Mutating a minibinder against a Serratia RloB domain-containing protein

The target is an RloB domain-containing protein from Serratia: MSKKIRKLRVVNKTFLIVCEGVSDKKFLERIKRFTVQRDGGLRVTVDESGGGGPRGVLNRAINYPGQFDRKYMFIDSDIAITQEVAKISQRKNIQIIQSKPFCLEGLLLKSKGFAKEIRDSQHAKQEMRDLYNLDLVITERWYEEHLTQEFFLSVIDDERNPSSRIFAEIRGMFIL

The starting minibinder is: QRYTTKGRSKQERQEIAGELAQELVERFKDASPEEQAREKRRLLREYGALGDKDLMDAVSLAFHLLEDQ

Predicted structure:
Amino acid sequence: MSKKIRKLRVVNKTFLIVCEGVSDKKFLERIKRFTVQRDGGLRVTVDESGGGGPRGVLNRAINYPGQFDRKYMFIDSDIAITQEVAKISQRKNIQIIQSKPFCLEGLLLKSKGFAKEIRDSQHAKQEMRDLYNLDLVITERWYEEHLTQEFFLSVIDDERNPSSRIFAEIRGMFIL
Amino acid sequence: QRYTTKGRSKQERQEIAGELAQELVERFKDASPEEQAREKRRLLREYGALGDKDLMDAVSLAFHLLEDQ
């Protein structure tokens, strides 16, 4: 008589990532798609606050319904994080990860080897549009061509890449 | 209507919102939980009617700070 196998309990970990806007959400969903394995025991929810800067993102993360094992904010760095935002995020166990320099476009430009100094968020966005012949925003076609798993990991593995540390932090949001 | 972020840059909106949050914490730090809840609802309705998400977020976070005290 074969020994009856006990029913295994599936333990899923759930992470929340709140970002500022739709363009950030598209970026994070791209990373999620090639990093989070189906049936790997991790569920990652990505949502955007619809504006309001760091306060809007934090408020959305605090009030997001459900229980999460980890909560993250993914925000630009063109506005300094105030002491009150830092204090509340720490009290609520919400980790802050920032795109640098200034914004997501700045992070991506530096990851691709852009050598010139980036002056502000608007400069980063303009250089991104000019370099890749984009109309307004980073397209899904751009992500398919330029933000592959192989590229993403190559940035992390190259400590001299200015975006290496932040890309590693971003990857950390999608792994146990 | 003391505060508005209409026509302001991203940074100016955050500074104005921060000023409102600081004022609310100071004004209501000794208020009862019932009074805090009433004023939170009133201010959210006011800024919501104006469509000012930055000020609504400032109100929400100020009263989160007060509730956690």

Nothing here is measured in a lab; every structure and every outcome is a computed prediction.

Q: The first candidate is Q11→E, in helix 1 of a starting binder that has no reliable pose to read contacts from. Would dropping it mean missing a better binder?

A: No, predicted binding declines, and the start remains the running best. The mutant cannot be placed reliably either, so contacts offer no explanation.

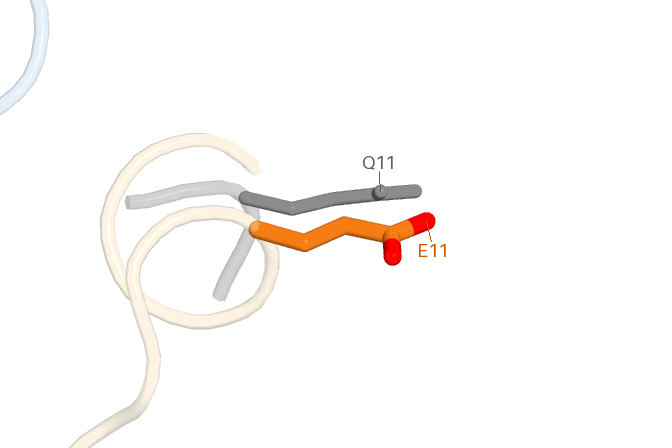
Q11→E, with the old binder laid onto the new pose, the old side chain gray and the new one orange; target residues, blue in close-ups, are too distant to appear. Each close-up shows one of several predicted models, with close polar atoms joined by dashes; the discussion ignores those that don't recur across predictions.

Q: Q14→N also changes helix 1, where the glutamine has no dependable contacts. Does this candidate gain or lose affinity?

A: It gains a great deal of predicted affinity and becomes the running best. The binder now takes a defined pose, with N14 hydrogen-bonding to target R55 and the backbone of A80 while resting against I79. Asparagine is one methylene shorter than glutamine, which probably puts its amide at a better distance from these partners.

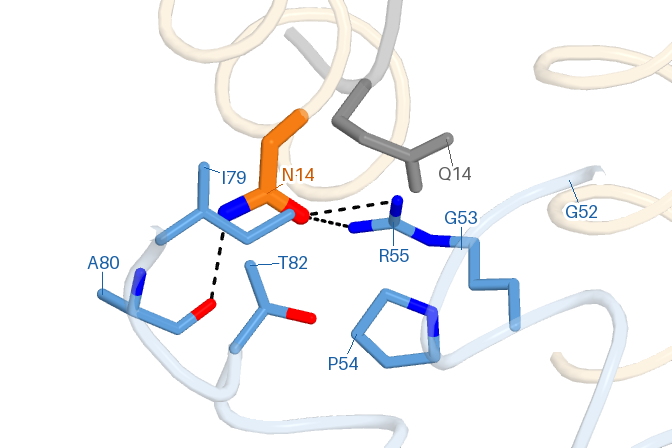
Q14→N, with target R55, I79, A80 and their neighbours.

Q: Binder G18, in helix 1, just grazes target R55, T82 and E84. How is binding affected by G18→D?

A: Very negatively, in the prediction. D18 lies against target T82 but brings its negative charge near E84. The binder also loses the hydrogen bonds from its N14 to target A80 and its Q22 to target Q83, and its A21 leaves target E84. Repulsion and added bulk plausibly disturb the helix.

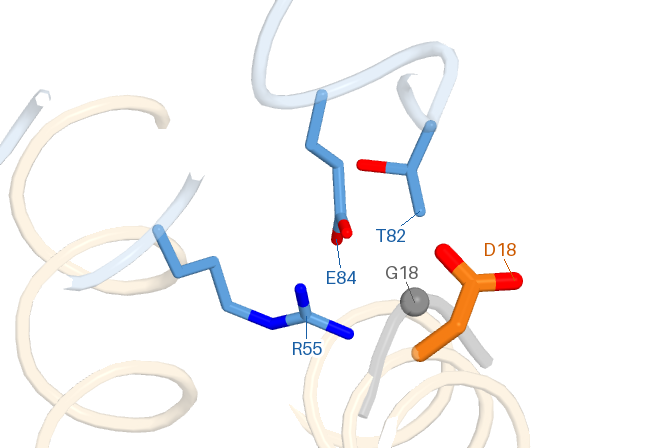
G18→D, with target R55, T82 and E84.

Q: In helix 3, binder D57 leans on target R55 and hydrogen-bonds to N59. In what direction, if any, would D57→Y move binding?

A: Sharply downward, as modelled, and the candidate has no trustworthy pose. The aromatic ring may be too large for this site.

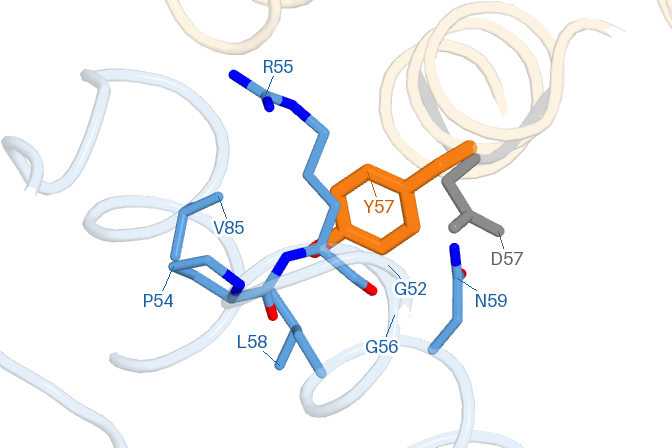
D57→Y laid onto the earlier design's pose, with target residues including G52, R55, G56 and N59.

Q: Binder K53, in helix 3, only brushes target G51, G52 and G56. Would leaving out K53→R mean missing a better binder?

A: Yes, it is predicted to bind better and becomes the running best. R53 hydrogen-bonds to the backbone of target S49, G50 and G51 and lies against G51 and G52. A glycine-rich loop leaves its backbone accessible, and arginine can donate to several carbonyls at once. That apparently outweighs a lost backbone hydrogen bond between binder L65 and target R91.

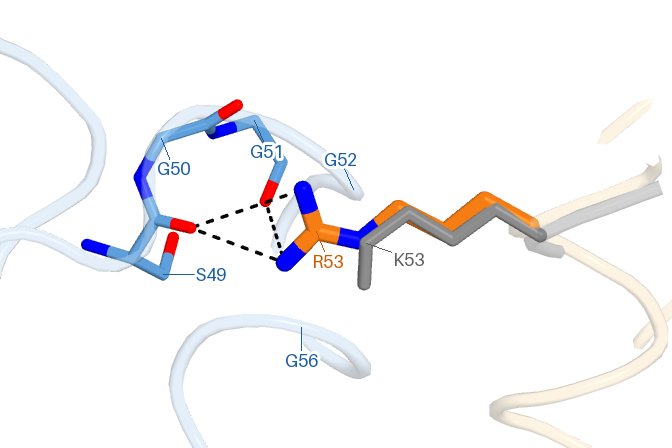
K53→R, with target S49, G50, G51, G52 and G56.

Q: Binder A58, in helix 3, makes slight contact with target R55. Does A58→N gain or lose affinity?

A: It loses heavily in predicted affinity, and the binder can no longer be placed with confidence. There may be too little room beside target R55 for a larger, polar side chain.

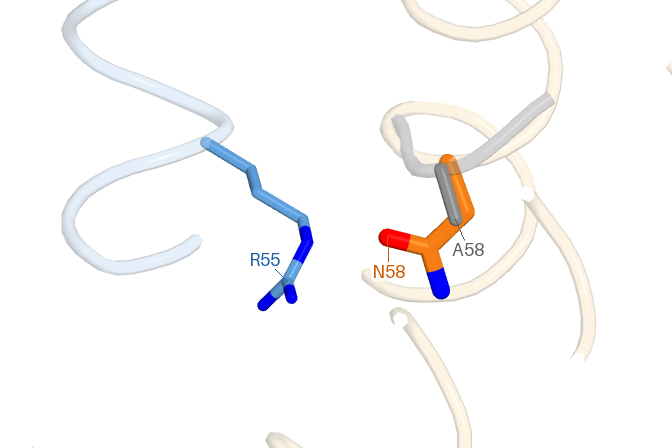
A58→N, with target R55.

Q: In the running best, binder Q11 lightly touches target D78 and I79. How is binding affected by Q11→E in this setting?

A: Negatively, according to the prediction. E11 keeps a faint contact with target I79 but none with D78, which suggests that the two carboxylates repel each other.

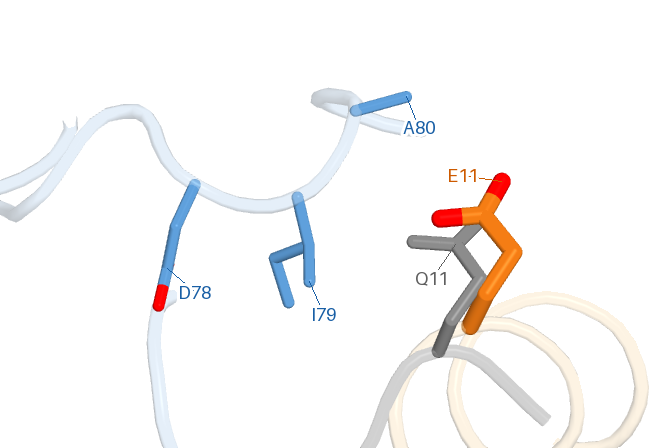
Q11→E, with target D78, I79 and A80.

Q: With R53 in the binder, its G18 still skims target R55, T82 and E84. Which way, if any, would G18→D move binding now?

A: Downward, as computed. D18 again meets target T82 and sits close to E84. No other contacts are lost this time, so the neighbouring negative charges are the likeliest cause.

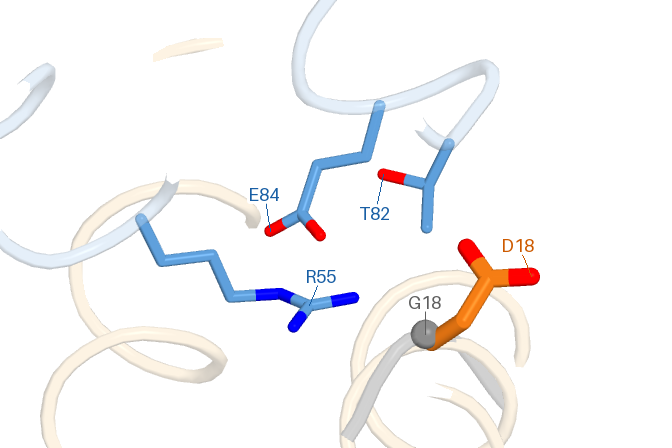
G18→D beside target R55, T82 and E84.

Q: In helix 3, binder D57 rests on target R55 and hydrogen-bonds to N59, while binder H64 rests on target I62. Would dropping D57→L + H64→L mean missing a better binder?

A: Yes, predicted binding is far better, and both mutations enter the running best. L57 gives up the hydrogen bonding but fits against target G52, R55, G56 and N59. L64 keeps target I62 and adds I88 and K92, although binder L61 loses contact with target N59. Broader nonpolar packing probably explains the gain, but neither mutation is tested alone, so the credit cannot be divided.

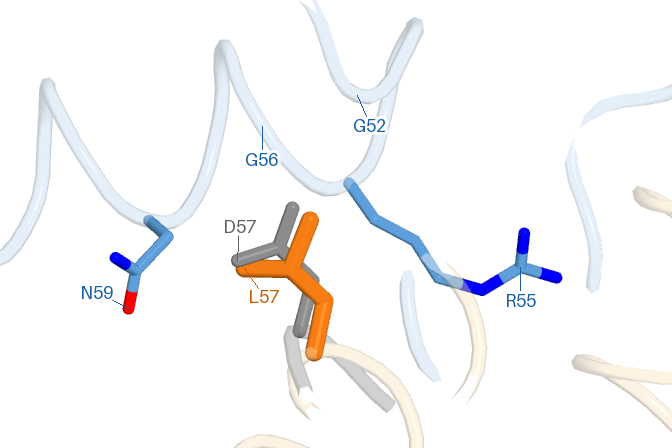
D57→L, with target G52, R55, G56 and N59.

Q: With those leucines in place, binder G18 retains its marginal contact with target R55, T82 and E84. Does G18→D gain or lose affinity here?

A: It loses predicted affinity. D18 presses on target T82 with E84 close by, so the changes in helix 3 seem to leave this charge conflict unresolved.

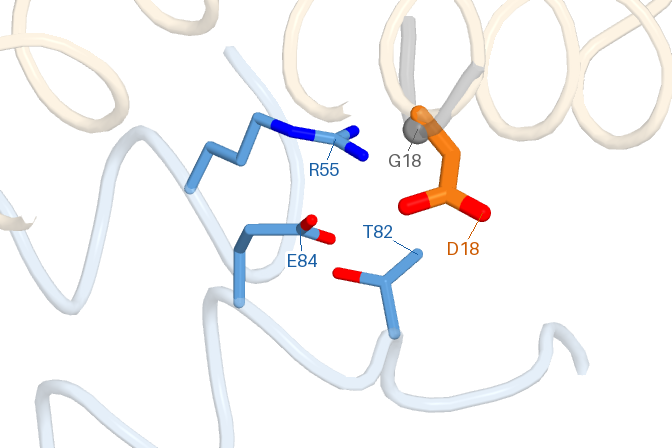
G18→D, shown with target R55, T82 and E84.

Q: Binder N14 hydrogen-bonds to target R55 and the backbone of A80, and lies against I79. How is binding affected by the reversal N14→Q?

A: Negatively, as modelled, so N14 stays. Q14 keeps a hydrogen bond to target R55 and the contact with I79, but loses the backbone hydrogen bonds involving R55 and A80. Binder A17 also leaves target R55, and binder L61 leaves target E84. A new salt bridge from binder K10 to target D76 does not make up the difference. The shorter amide appears to seat the binder more snugly.

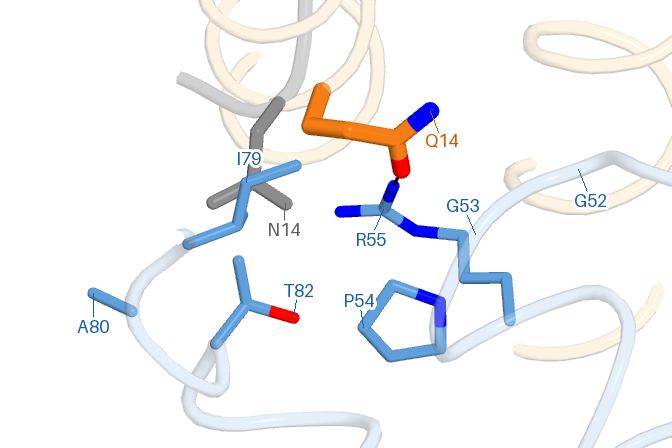
N14→Q, with target R55, I79, A80 and their neighbours.

Q: In helix 1, binder E15 has no lasting target contact, and binder G18 grazes target R55, T82 and E84. In what direction, if any, would E15→A + G18→D move binding?

A: Downward, in the prediction. A15 finds no steady partner, and D18 meets target T82, this time without the close approach to E84. Binder N14 loses its backbone hydrogen bond with target R55, and binder L64 leaves target I88. G18→D is unfavourable alone and may account for this result, with size perhaps mattering as well as charge.

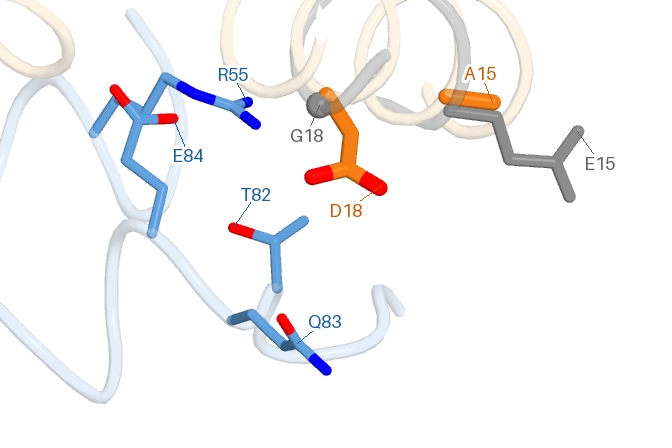
E15→A + G18→D, with target R55, T82, Q83 and E84.

Q: Binder K6 sits in a loop and makes no consistent contact with the target. Would skipping K6→A mean missing a better binder?

A: No, it is expected to bind about the same, and the running best keeps K6. Alanine has no steady contact either, so this position probably contributes little to the interface.

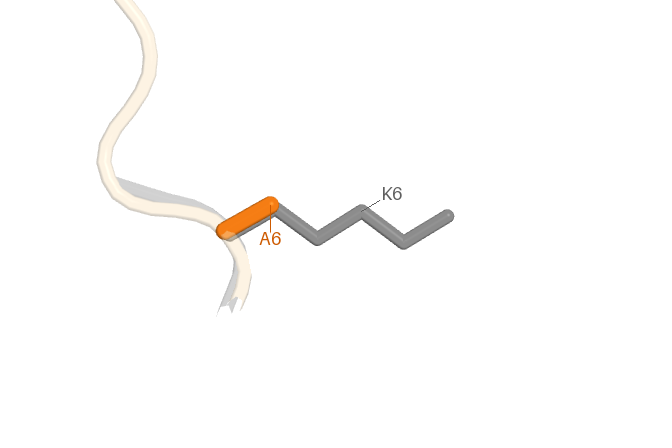
K6→A, with no target residue near enough to be drawn.

Q: Binder L65, in helix 3, nestles against target E84, K87 and I88. Does L65→Y gain or lose affinity?

A: It suffers a large predicted loss. Y65 keeps target K87 and I88 and trades E84 for packing and hydrogen bonds with R91, to which binder D68 also gains a backbone hydrogen bond. However, binder L61 shifts from target E84 and I88 to N59, and binder R53 loses its bond to target S49. The bulkier ring seems to displace helix 3, costing more than the new bonds return.

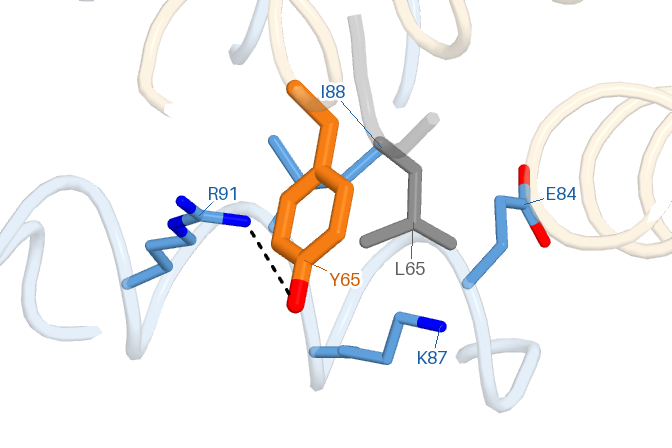
L65→Y, with target E84, K87, I88 and R91.

Q: Binder G18 brushes target R55, T82 and E84, while binder L65 rests on target E84, K87 and I88. How is binding affected by G18→D + L65→Y?

A: Very negatively, as computed. D18 forms a salt bridge with target R55 and touches T82 but remains near E84, and Y65 contacts only target K87 and I88. Binder N14 loses its bond to target A80, and binder A17 leaves target R55. Each mutation is unfavourable alone, and the salt bridge evidently cannot rescue the pair.

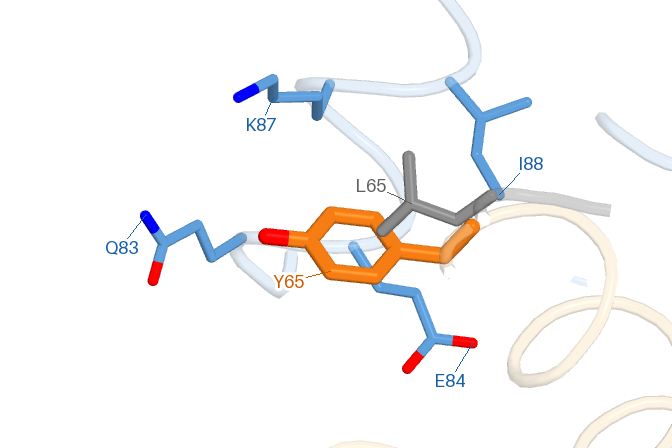
L65→Y, with target Q83, E84, K87 and I88.

Q: Binder L57 fits against target G52, R55, G56 and N59, and binder D68, at the end of helix 3, just reaches target R91. Which way, if any, would L57→K + D68→W move binding?

A: Steeply downward, in the prediction, leaving no reliable pose. A lysine beside target R55 could exchange good packing for repulsion, but the large tryptophan may also contribute, and their effects cannot be separated.

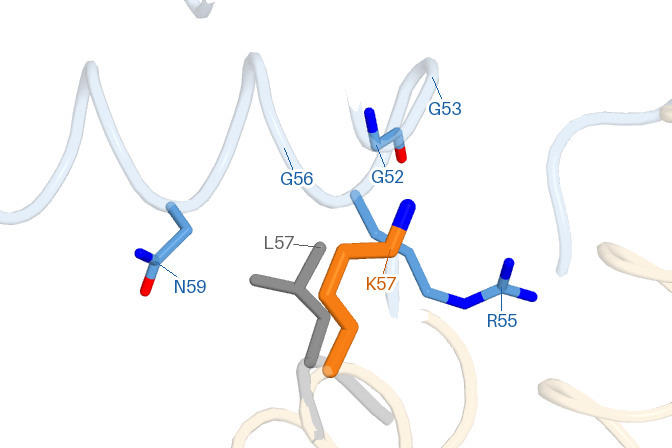
L57→K laid onto the earlier design's pose, with target G52, G53, R55, G56 and N59.

Q: Binder D68 has only that glancing contact with target R91. Would dropping D68→M mean missing a better binder?

A: No, predicted binding declines. M68 lies against target R91 and K92 and makes a backbone hydrogen bond with R91, so the contacts do not explain the loss. Possibly a negative charge is useful near these basic residues even without close contact.

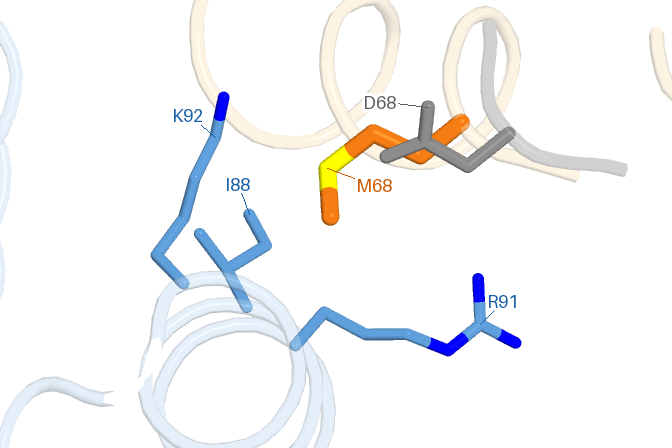
D68→M, with target I88, R91 and K92.

The best design overall carries Q14→N + K53→R + D57→L + H64→L. It has a confidently modelled interface and is predicted to bind far better than the start.

Its sequence is: QRYTTKGRSKQERNEIAGELAQELVERFKDASPEEQAREKRRLLREYGALGDRDLMLAVSLAFLLLEDQ

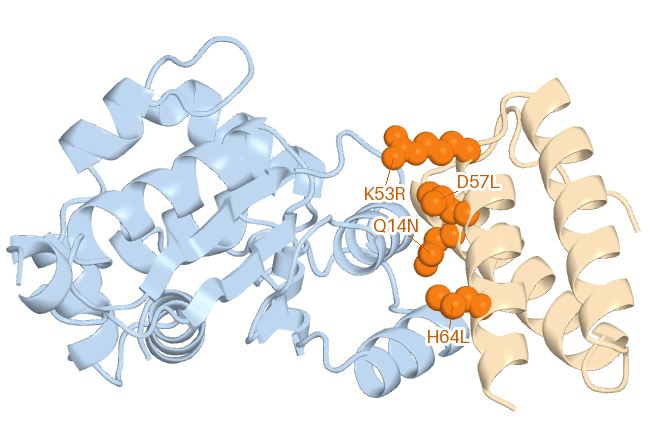
The whole final complex, with the target pale blue, the binder pale orange and the side chains that differ from the start as orange spheres.

The predictions favour a binder that engages target R55 from both helix 1 and helix 3. On helix 1, they prefer the short amide of N14, which bonds to target R55 and the backbone of A80. Binder K10 pairs with target D78, and the small binder residues A17 and A21 lie against target R55 and E84 respectively.

On helix 3, they favour arginine at position 53 to bond with the backbone of the target's S49 to G51 loop. Leucines follow at binder positions 57, 61, 64 and 65, covering target R55, L58, I62, E84, I88 and their neighbours.

They disfavour acidic side chains at binder positions 11 and 18, near target D78 and E84, along with tyrosine at 57 or 65, asparagine in place of the small A58, methionine in place of D68, and the pair L57→K + D68→W. Extra contacts at one position are no guarantee of better predicted binding, especially when they disturb the rest of the interface.